Tuning an antibody against a DUF218 protein

The target is a DUF218 domain-containing protein from the bacterial candidate phyla, possibly just one domain of it: MIAILCAHVKKDETGRWVSTGWEDSDFDHGMPGGKMRNIAVSHLAKKDPNEAVFVPGGRGHDIVGDTSDRPDLSDIVKSELVELGVPAGKIITEHRSNTTFEQLQVLSDYLQKNKKHDATIVTSDFHRERVRAMIDYFPQLESLRREAIKLLAAENILVESDRNRWEPLIAAFYANPKMTEIISREKKSIPQIQSGEYKI

The starting design is an antibody Fv, made of a heavy and a light variable domain: VH: EVQLQQSGPELVKPGASVKISCKASGYTSTNFPINWMKQSPEKSLEWIGEINMGTGKTTDNQKFKAKATLTVDKSSSTAYMQLKSLTSEDSAVYYCARLQEGYWGQGTSVTVSS VL: DIVLTQSPASLAVSLGQRATISCRASESLILRRYNVVQWYQQKPGQPPKVLIYAASFLESGVPARFSGSGSGTDFSLNIHPVEEDDIAMYFCQQSFQLSLTFGGGTKLEIK

Backbone model:
């Protein structure tokens, strides 16, 4: 099974809700990197045509603007994956999770209920340490500690597919001054998770 | 195409205030940061802070917090920087920029002279 | 604040020769695996223009005679061959930590 951890979304110039792109200079919409995750997952889905794609996410957290018309994160990401050539019938959506922890928990529950033993979880490279800490620390996520559960960076998948195209774009993304703030918040969360003080 | 157009040169007396404008054009979205820099004649660039055009949220360099106030007018897509209690040390060229995309305004010269 | 120390402050180079400008950071600038250092060129009367991002990546439209290298705390901008159009100030800038900081600048002149 392929699973994506959904990032925040934004309203584009036409009023459509979309994942954040690497060209966006505005990271005030919270967790960035959604478009790269989607493209990376589409590459994995092409390689493994029999693998289902698990897409969790309810309303999530938006920072800017009126969000009363926003679809669930999973519906937005599903639409984008279909546009990238992932068959709609392979995509499993979940509609209640609103945080990274909740996305991981619903994946864990889905794998257990359906007696699945393996998954590839895709997120952004800057996010992996916090996700790893959650999996290693929280008892609710113990089933995700198996060797057959892989945690991959979208950036690595993209560079493996086309280094000349992706490495410059990824380097520019991480050179954005806002990434400093995001990575600082990610780093601060790790001791909180390990101490049991983290707010789920 | 994104353009950043700054207001013209300012010649001011010590103790006065000045308000520099930076008008963004070529986009319909306002959810982007504008950064402000100071360049004195014989010094490097100094980062003053940034402001999000859509939210008005600022991140300030502590060194400039008492000197500079960043604001926006969303309806005109214009960012402003007010410099107060001007001294000769405030004489510089001031830039607005979208640093990630590499778009810089043309600069605004401020000269503080008695 | 992260201090960026450029050297030399001024550099005179003959046309066709190599110019090398150094930038040293007071702490490592590696963010995940990218050295988040930019190089800017500023010609007289103009705003700065980015040449290099993330230490070694060439900005679109910048000639290949510009190159960046280095890792951690030590970075270099290389110009080879130097052309008359390269007369400018050059700055390094870090985006590893807020507040953003710039190097003191290097003035490039042609002999």
């Amino acid at each position: 099974m392929i699973a994506i951890l959904c990032a925040h979304v934004k309203k584009d110039e036409t009023g459509r809700w979309v994942s954040t792109g690497w060209e966006d200079s505005d990271f005030d919409h919270g967790m960035p990197g959604g478009k790269m995750r989607n493209i990376a997952v589409s590459h994995l889905a092409k390689k493994d045509p029999n693998e289902a794609v698990f897409v969790p996410g309810g309303r999530g957290h938006d920072i800017v603007g009126d969000t009363s018309d926003r679809p669930d994160l999973s519906d937005i990401v599903k639409s984008e994956l279909v546009e990238l050539g992932v068959p709609a019938g392979k995509i499993i959506t979940e509609h209640r999770s609103n945080t990274t922890f909740e996305q991981l928990q619903v994946l864990s529950d889905y794998l257990q209920k359906n007696k699945k033993h393996d998954a590839t979880i895709v997120t952004s490279d800057f996010h992996r340490e916090r996700v790893r800490a959650m999996i290693d620390y929280f008892p609710q996520l113990e089933s995700l500690r198996r060797e057959a559960i892989k945690l991959l960076a979208a950036e690595n998948i993209l560079v493996e597919s086309d280094r000349n195209r992706w490495e410059p774009l990824i380097a520019a993304f991480y050179a954005n001054p806002k990434m400093t703030e995001i990575i600082s918040r990610e780093k601060k969360s790790i001791p909180q998770i390990q101490s049991g003080e983290y707010k789920i | 195409e994104v353009q950043l157009q700054q207001s013209g040169p300012e010649l001011v007396k010590p103790g006065a205030s000045v308000k520099i404008s930076c008008k963004a054009s070529g986009y319909t979205s306002t959810n982007f940061p504008i950064n402000w820099m100071k360049q004195s004649p014989e010094k490097s660039l100094e980062w003053i802070g940034e402001i999000n055009m859509g939210t008005g949220k600022t991140t300030d360099n502590q060194k400039f917090k008492a000197k500079a106030t960043l604001t926006v007018d969303k309806s005109s897509s214009t960012a402003y920087m007010q410099l107060k209690s001007l001294t000769s040390e405030d004489s510089a060229v001031y830039y607005c920029a979208r640093l990630q995309e590499g778009y810089w305004g043309q600069g605004t010269s401020v000269t503080v002279s008695s | 604040d992260i201090v960026l120390t450029q050297s030399p402050a001024s550099l005179a180079v003959s046309l066709g020769q190599r110019a090398t400008i150094s930038c040293r950071a007071s702490e490592s600038l590696i963010l995940r695996r990218y050295n988040v250092v930019q190089w800017y060129q500023q010609k007289p009367g103009q705003p700065p223009k980015v040449l290099i991002y993330a230490a070694s990546f060439l900005e679109s439209g910048v000639p290949a005679r510009f190159s960046g290298s280095g890792s951690g705390t030590d970075f270099s901008l290389n110009i080879h061959p130097v052309e008359e159009d390269d007369i400018a100030m050059y700055f390094c800038q870090q985006s590893f930590q807020l507040s953003l900081t710039f190097g003191g600048g290097t003035k490039l002149e042609i002999k």

Residues are numbered sequentially along each chain, not by an antibody scheme. Nothing here is measured in a lab: the structures and the effect of every mutation are computed predictions.

The site is mostly helical. The light chain covers the target's stretch from E167 to I183, which offers several alanines and prolines, and its CDR-L1 loop reaches over to target D125, F126 and N156. The heavy chain faces an acidic patch from target E23 to H29 and also meets target N176 and K178. Each trial makes one mutation in the parent, the best design so far.

The first trial, light L100I in CDR-L3, is predicted to bind far worse. Leucine rests against the ring of target P177, and so does isoleucine. The differences show up in the heavy chain, where N52 loses its hydrogen bond to target D28, while heavy T28 and P33 pick up contacts with target E13 and D26. Isoleucine branches closer to the backbone and may nudge the whole antibody into a poorer position. The starting design remains the parent.

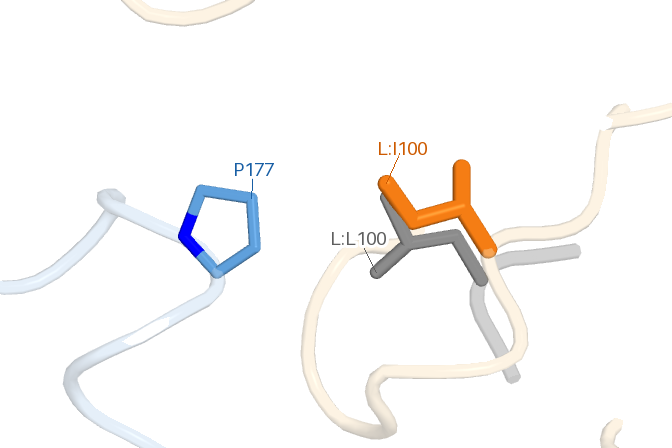
Light L100I beside target P177, with the old side chain in gray, the new one in orange and the target in blue. These views use one predicted model apiece and draw its polar contacts as dashes; the text follows the consensus of the predictions, so the two can differ.

With light R33L, in CDR-L1, computed binding goes down sharply. The arginine forms a hydrogen bond with target N156, whereas the leucine variant cannot be placed reliably on the target, so its contacts are unknown. A long, positive side chain plausibly suits this spot near target D125 and E155, and leucine offers neither the charge nor the hydrogen bond. Arginine stays.

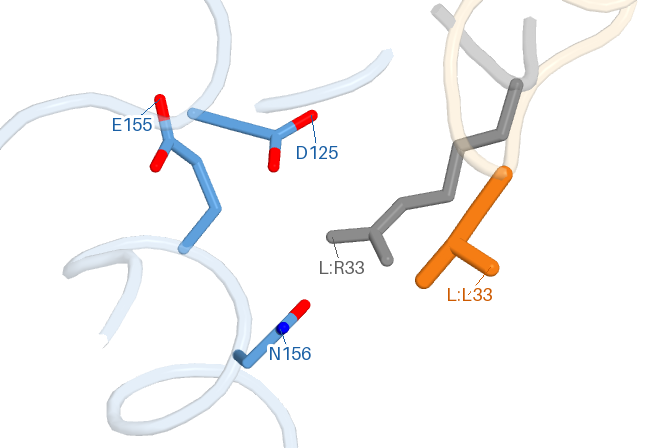
Light R33L with target D125, E155 and N156.

Heavy N31H, in CDR-H1, is predicted to be neutral. Asparagine lies against target D26, and histidine leans on target H29 instead. Across the interface, light L31 and R32 gain contacts with target T180 and I183. One polar side chain seems to serve about as well as the other, and the parent is unchanged.

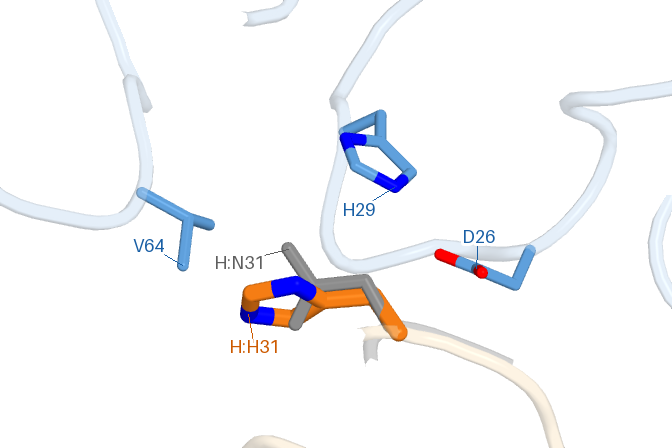
Heavy N31H with target D26, H29 and V64.

Light R32M, in CDR-L1, is predicted to boost binding. The arginine has salt bridges to target D125 and E129 and a hydrogen bond to the D125 backbone, but it also sits near the positive target R128. Methionine gives up those polar links, stays against target D125, F126 and Y174, and adds I183. Meanwhile, neighbouring light R33 takes up a salt bridge with target D125. This largely aromatic and aliphatic surface probably prefers an uncharged occupant, especially when a neighbour can pair with the acid. The variant becomes the parent.

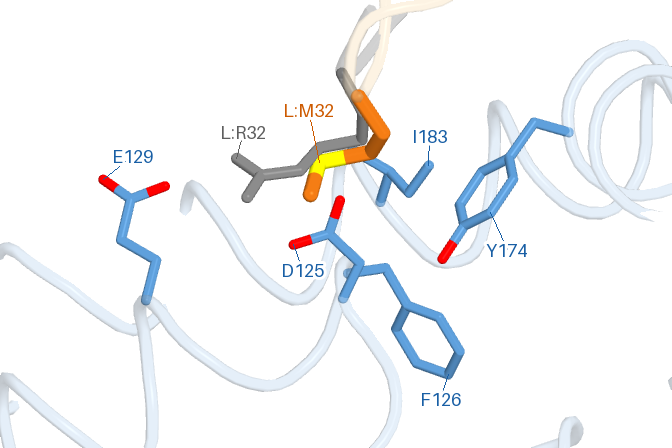
Light R32M with target D125, F126, E129, Y174 and I183.

Computed binding goes up with heavy N31D. In place of asparagine's contact with target D26, aspartate touches target S25 and H29 and forms a hydrogen bond with the histidine. That bond may outweigh the cost of bringing a negative charge close to target D28. The surroundings adjust too: heavy P33 and Q100 reach target D24, and light L31 reaches target M179. Hydrogen bonds are lost from heavy R98 to target S25, from heavy Q100 to target N176 and from the light S95 backbone to target T180. The mutation is carried forward alongside light R32M.

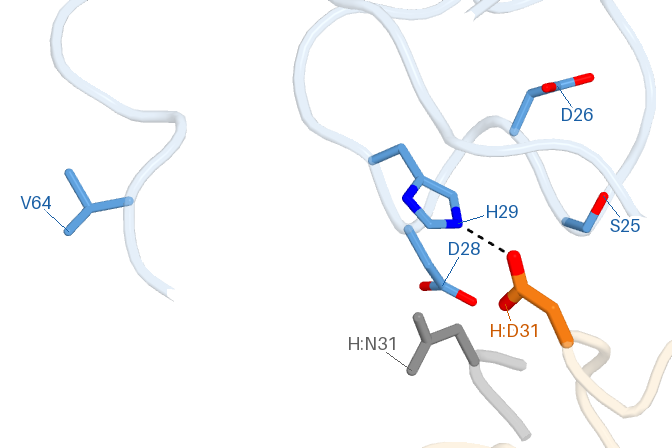
Heavy N31D with target S25, D26, D28 and H29.

Light F57H, in CDR-L2, is predicted to diminish binding. Both rings lie against target E167, P168 and A171, and histidine even adds a hydrogen bond to E167. A likely reading is that the proline and alanine are better covered by a larger, less polar ring, and that a hydrogen bond competing with water does not repay the difference. The parent keeps its phenylalanine.

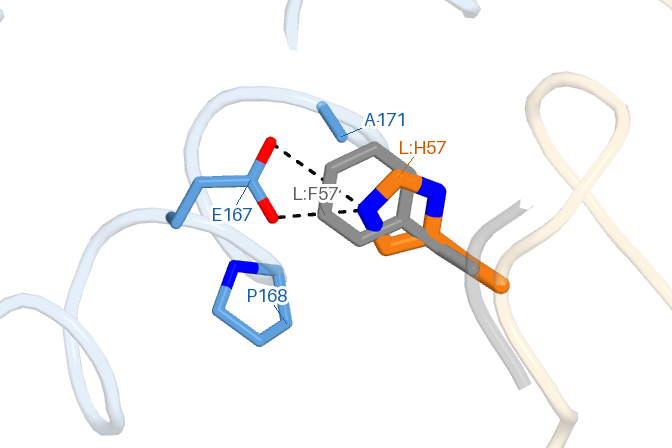
Light F57H with target E167, P168 and A171.

Light M32L leaves computed binding about where it was. Leucine touches the same target residues as methionine: D125, F126, Y174 and I183. Elsewhere, heavy D31 slips away from target S25. This suggests that the position rewards a hydrophobic side chain of about this size, with no special need for sulfur. Methionine is retained.

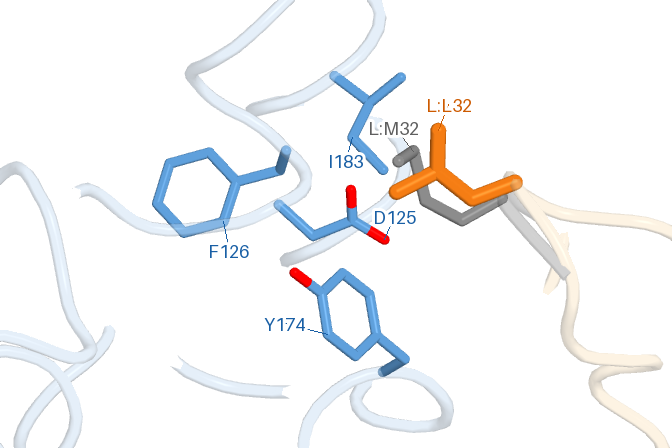
Light M32L with target D125, F126, Y174 and I183.

In CDR-L3, light F96I is predicted to bind about as well as the parent. Either residue forms a hydrogen bond to target T180 through its backbone, which may be why the ring is dispensable. Heavy D31 again loses touch with target S25, at no evident cost. The mutation is not adopted.

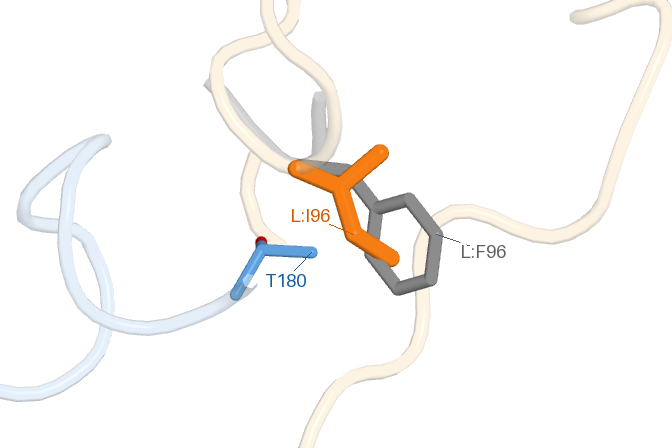
Light F96I with target T180.

Light L31I, in CDR-L1, is predicted to be neutral. Leucine spans target M179, T180 and I183, while isoleucine keeps only T180. The lost contacts apparently contribute little, and the swap that is so costly at light position 100 is tolerated here. Leucine stays.

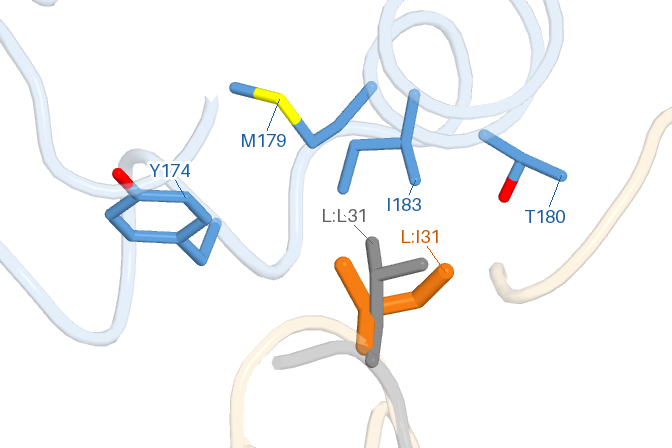
Light L31I with target Y174, M179, T180 and I183.

Heavy D31L makes the antibody far less likely to bind, by the model. No dependable arrangement of the complex emerges, so only the old contacts offer a clue. Leucine cannot replace aspartate's hydrogen bond to target H29, and it would put a greasy group into a very polar patch. Since asparagine and histidine are also tolerated here, polarity seems to be the basic requirement, with aspartate the best fit tried. It remains in the parent.

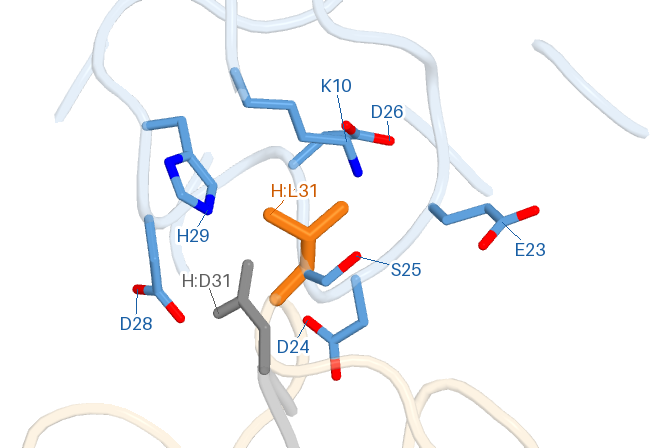
Heavy D31L laid onto the parent's pose, with target K10, E23, D24, S25, D26, D28 and H29.

Light S95G, in CDR-L3, makes little difference to predicted binding. Serine forms a hydrogen bond with the backbone of target A175 and touches P177, whereas glycine only grazes target N176, P177 and T180. The serine's bond therefore looks expendable, but removing it gains nothing and the parent stands.

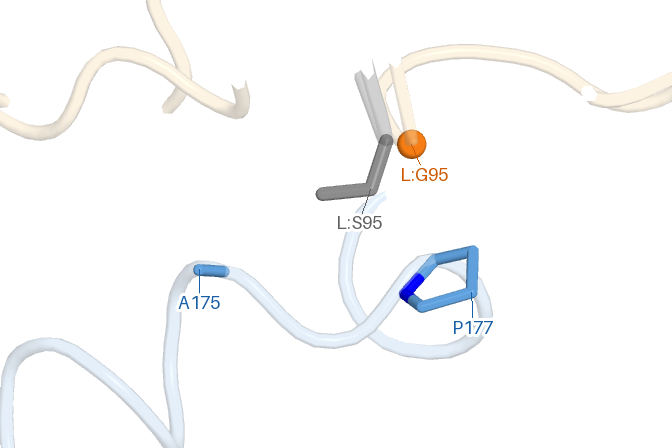
Light S95G with target A175 and P177.

With light F57Y, computed binding holds steady. Tyrosine covers target E167, P168 and A171 just as phenylalanine does. Set beside the histidine result, this suggests that the six-membered aromatic ring is what counts and that an added hydroxyl is harmless. Phenylalanine is kept.

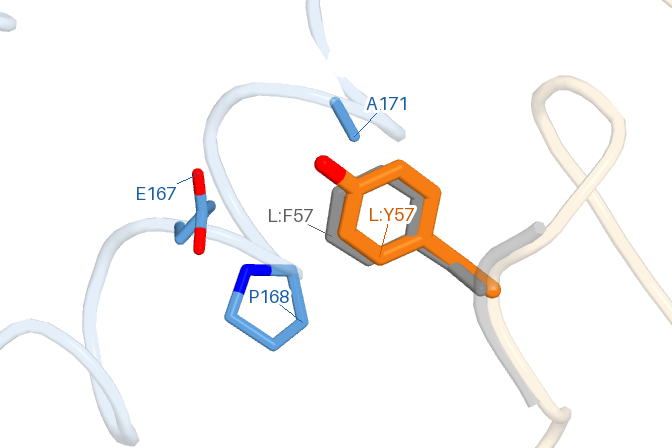
Light F57Y with target E167, P168 and A171.

Light Q97K, in CDR-L3, is predicted to be neutral. Both glutamine and lysine merely brush target T180, so the new charge seems to have no partner to attract or repel. Heavy D31 also loses its contact with target S25. The parent does not change.

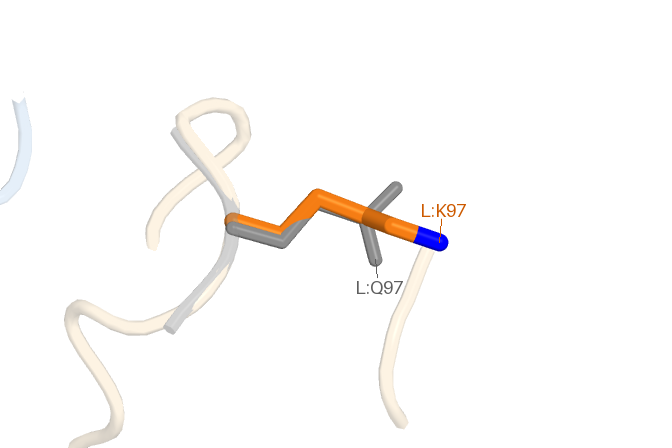
Light Q97K, with no target residue close enough to be drawn.

Light L98Y, also in CDR-L3, is predicted to bind better. In the current parent the leucine sits against target P177, and tyrosine does the same. Aromatic rings often stack well on proline, which could be the advantage, but the contacts alone do not explain the gain. Light S95 actually loses its hydrogen bond to target A175 and its contact with P177, and heavy D31 parts from target S25. The tyrosine joins the parent.

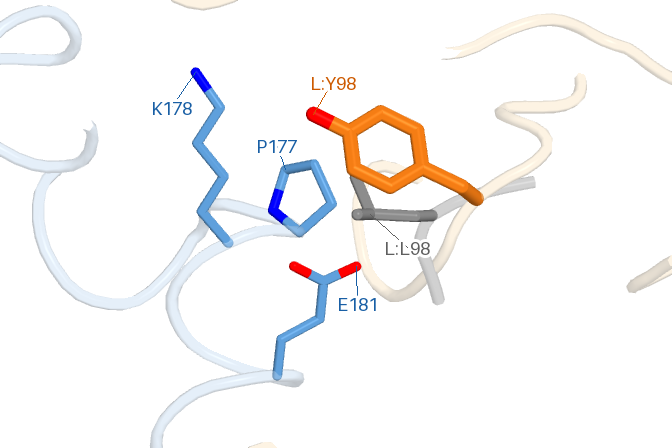
Light L98Y with target P177, K178 and E181.

Heavy Q100I, in CDR-H3, is predicted to be strongly deleterious. Glutamine fits against target D24 and N176, linking the acidic patch to the other side of the site. The shorter, branched isoleucine only skims those residues and target A175 and P177. In addition, heavy E101 ends up near the like-charged target D24, and light F96 no longer rests against target T180. The position probably needs glutamine's reach and polar tip, and the mutation is dropped.

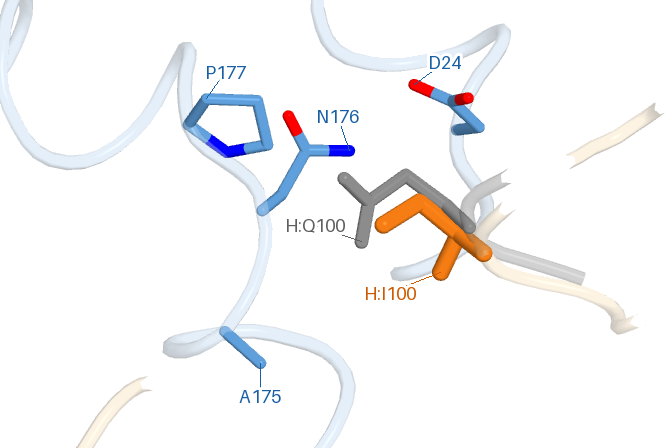
Heavy Q100I with target D24, A175, N176 and P177.

The best design overall combines heavy N31D with light R32M and L98Y. It is predicted to bind far better than the start, and its interface is modelled with confidence.

Its sequence is: VH: EVQLQQSGPELVKPGASVKISCKASGYTSTDFPINWMKQSPEKSLEWIGEINMGTGKTTDNQKFKAKATLTVDKSSSTAYMQLKSLTSEDSAVYYCARLQEGYWGQGTSVTVSS VL: DIVLTQSPASLAVSLGQRATISCRASESLILMRYNVVQWYQQKPGQPPKVLIYAASFLESGVPARFSGSGSGTDFSLNIHPVEEDDIAMYFCQQSFQYSLTFGGGTKLEIK

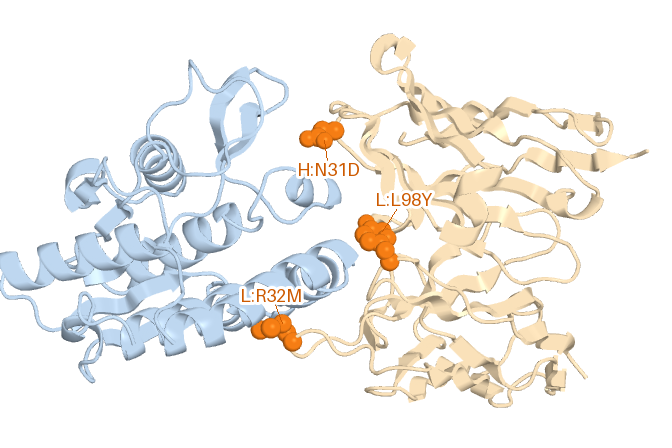
The whole final complex, with the target in pale blue, the antibody in pale orange and the side chains that differ from the start as orange spheres.

Against this target, the predictions favor a light chain that meets nonpolar surfaces with hydrophobic and aromatic side chains. That means methionine or leucine at light 32 against target F126, Y174 and I183, and phenylalanine or tyrosine at light 57 over target P168 and A171. Around target P177, they favor tyrosine at light 98 and leucine at light 100. Light 33 does better as arginine, which pairs with target D125. Light Y34, V36 and Y53 also line the interface, though no trial tests them, while light 31, 95, 96 and 97 each tolerate the one substitution tried.

On the heavy chain, the predictions favor polar side chains: aspartate at 31 to bond with target H29, and glutamine at 100 to reach target D24 and N176. The untested heavy E50 and N52 add a salt bridge to target K178 and a hydrogen bond to target D28. The choices to avoid, by the model, are aliphatic replacements at heavy 31, heavy 100 and light 33, isoleucine at light 100, and histidine at light 57.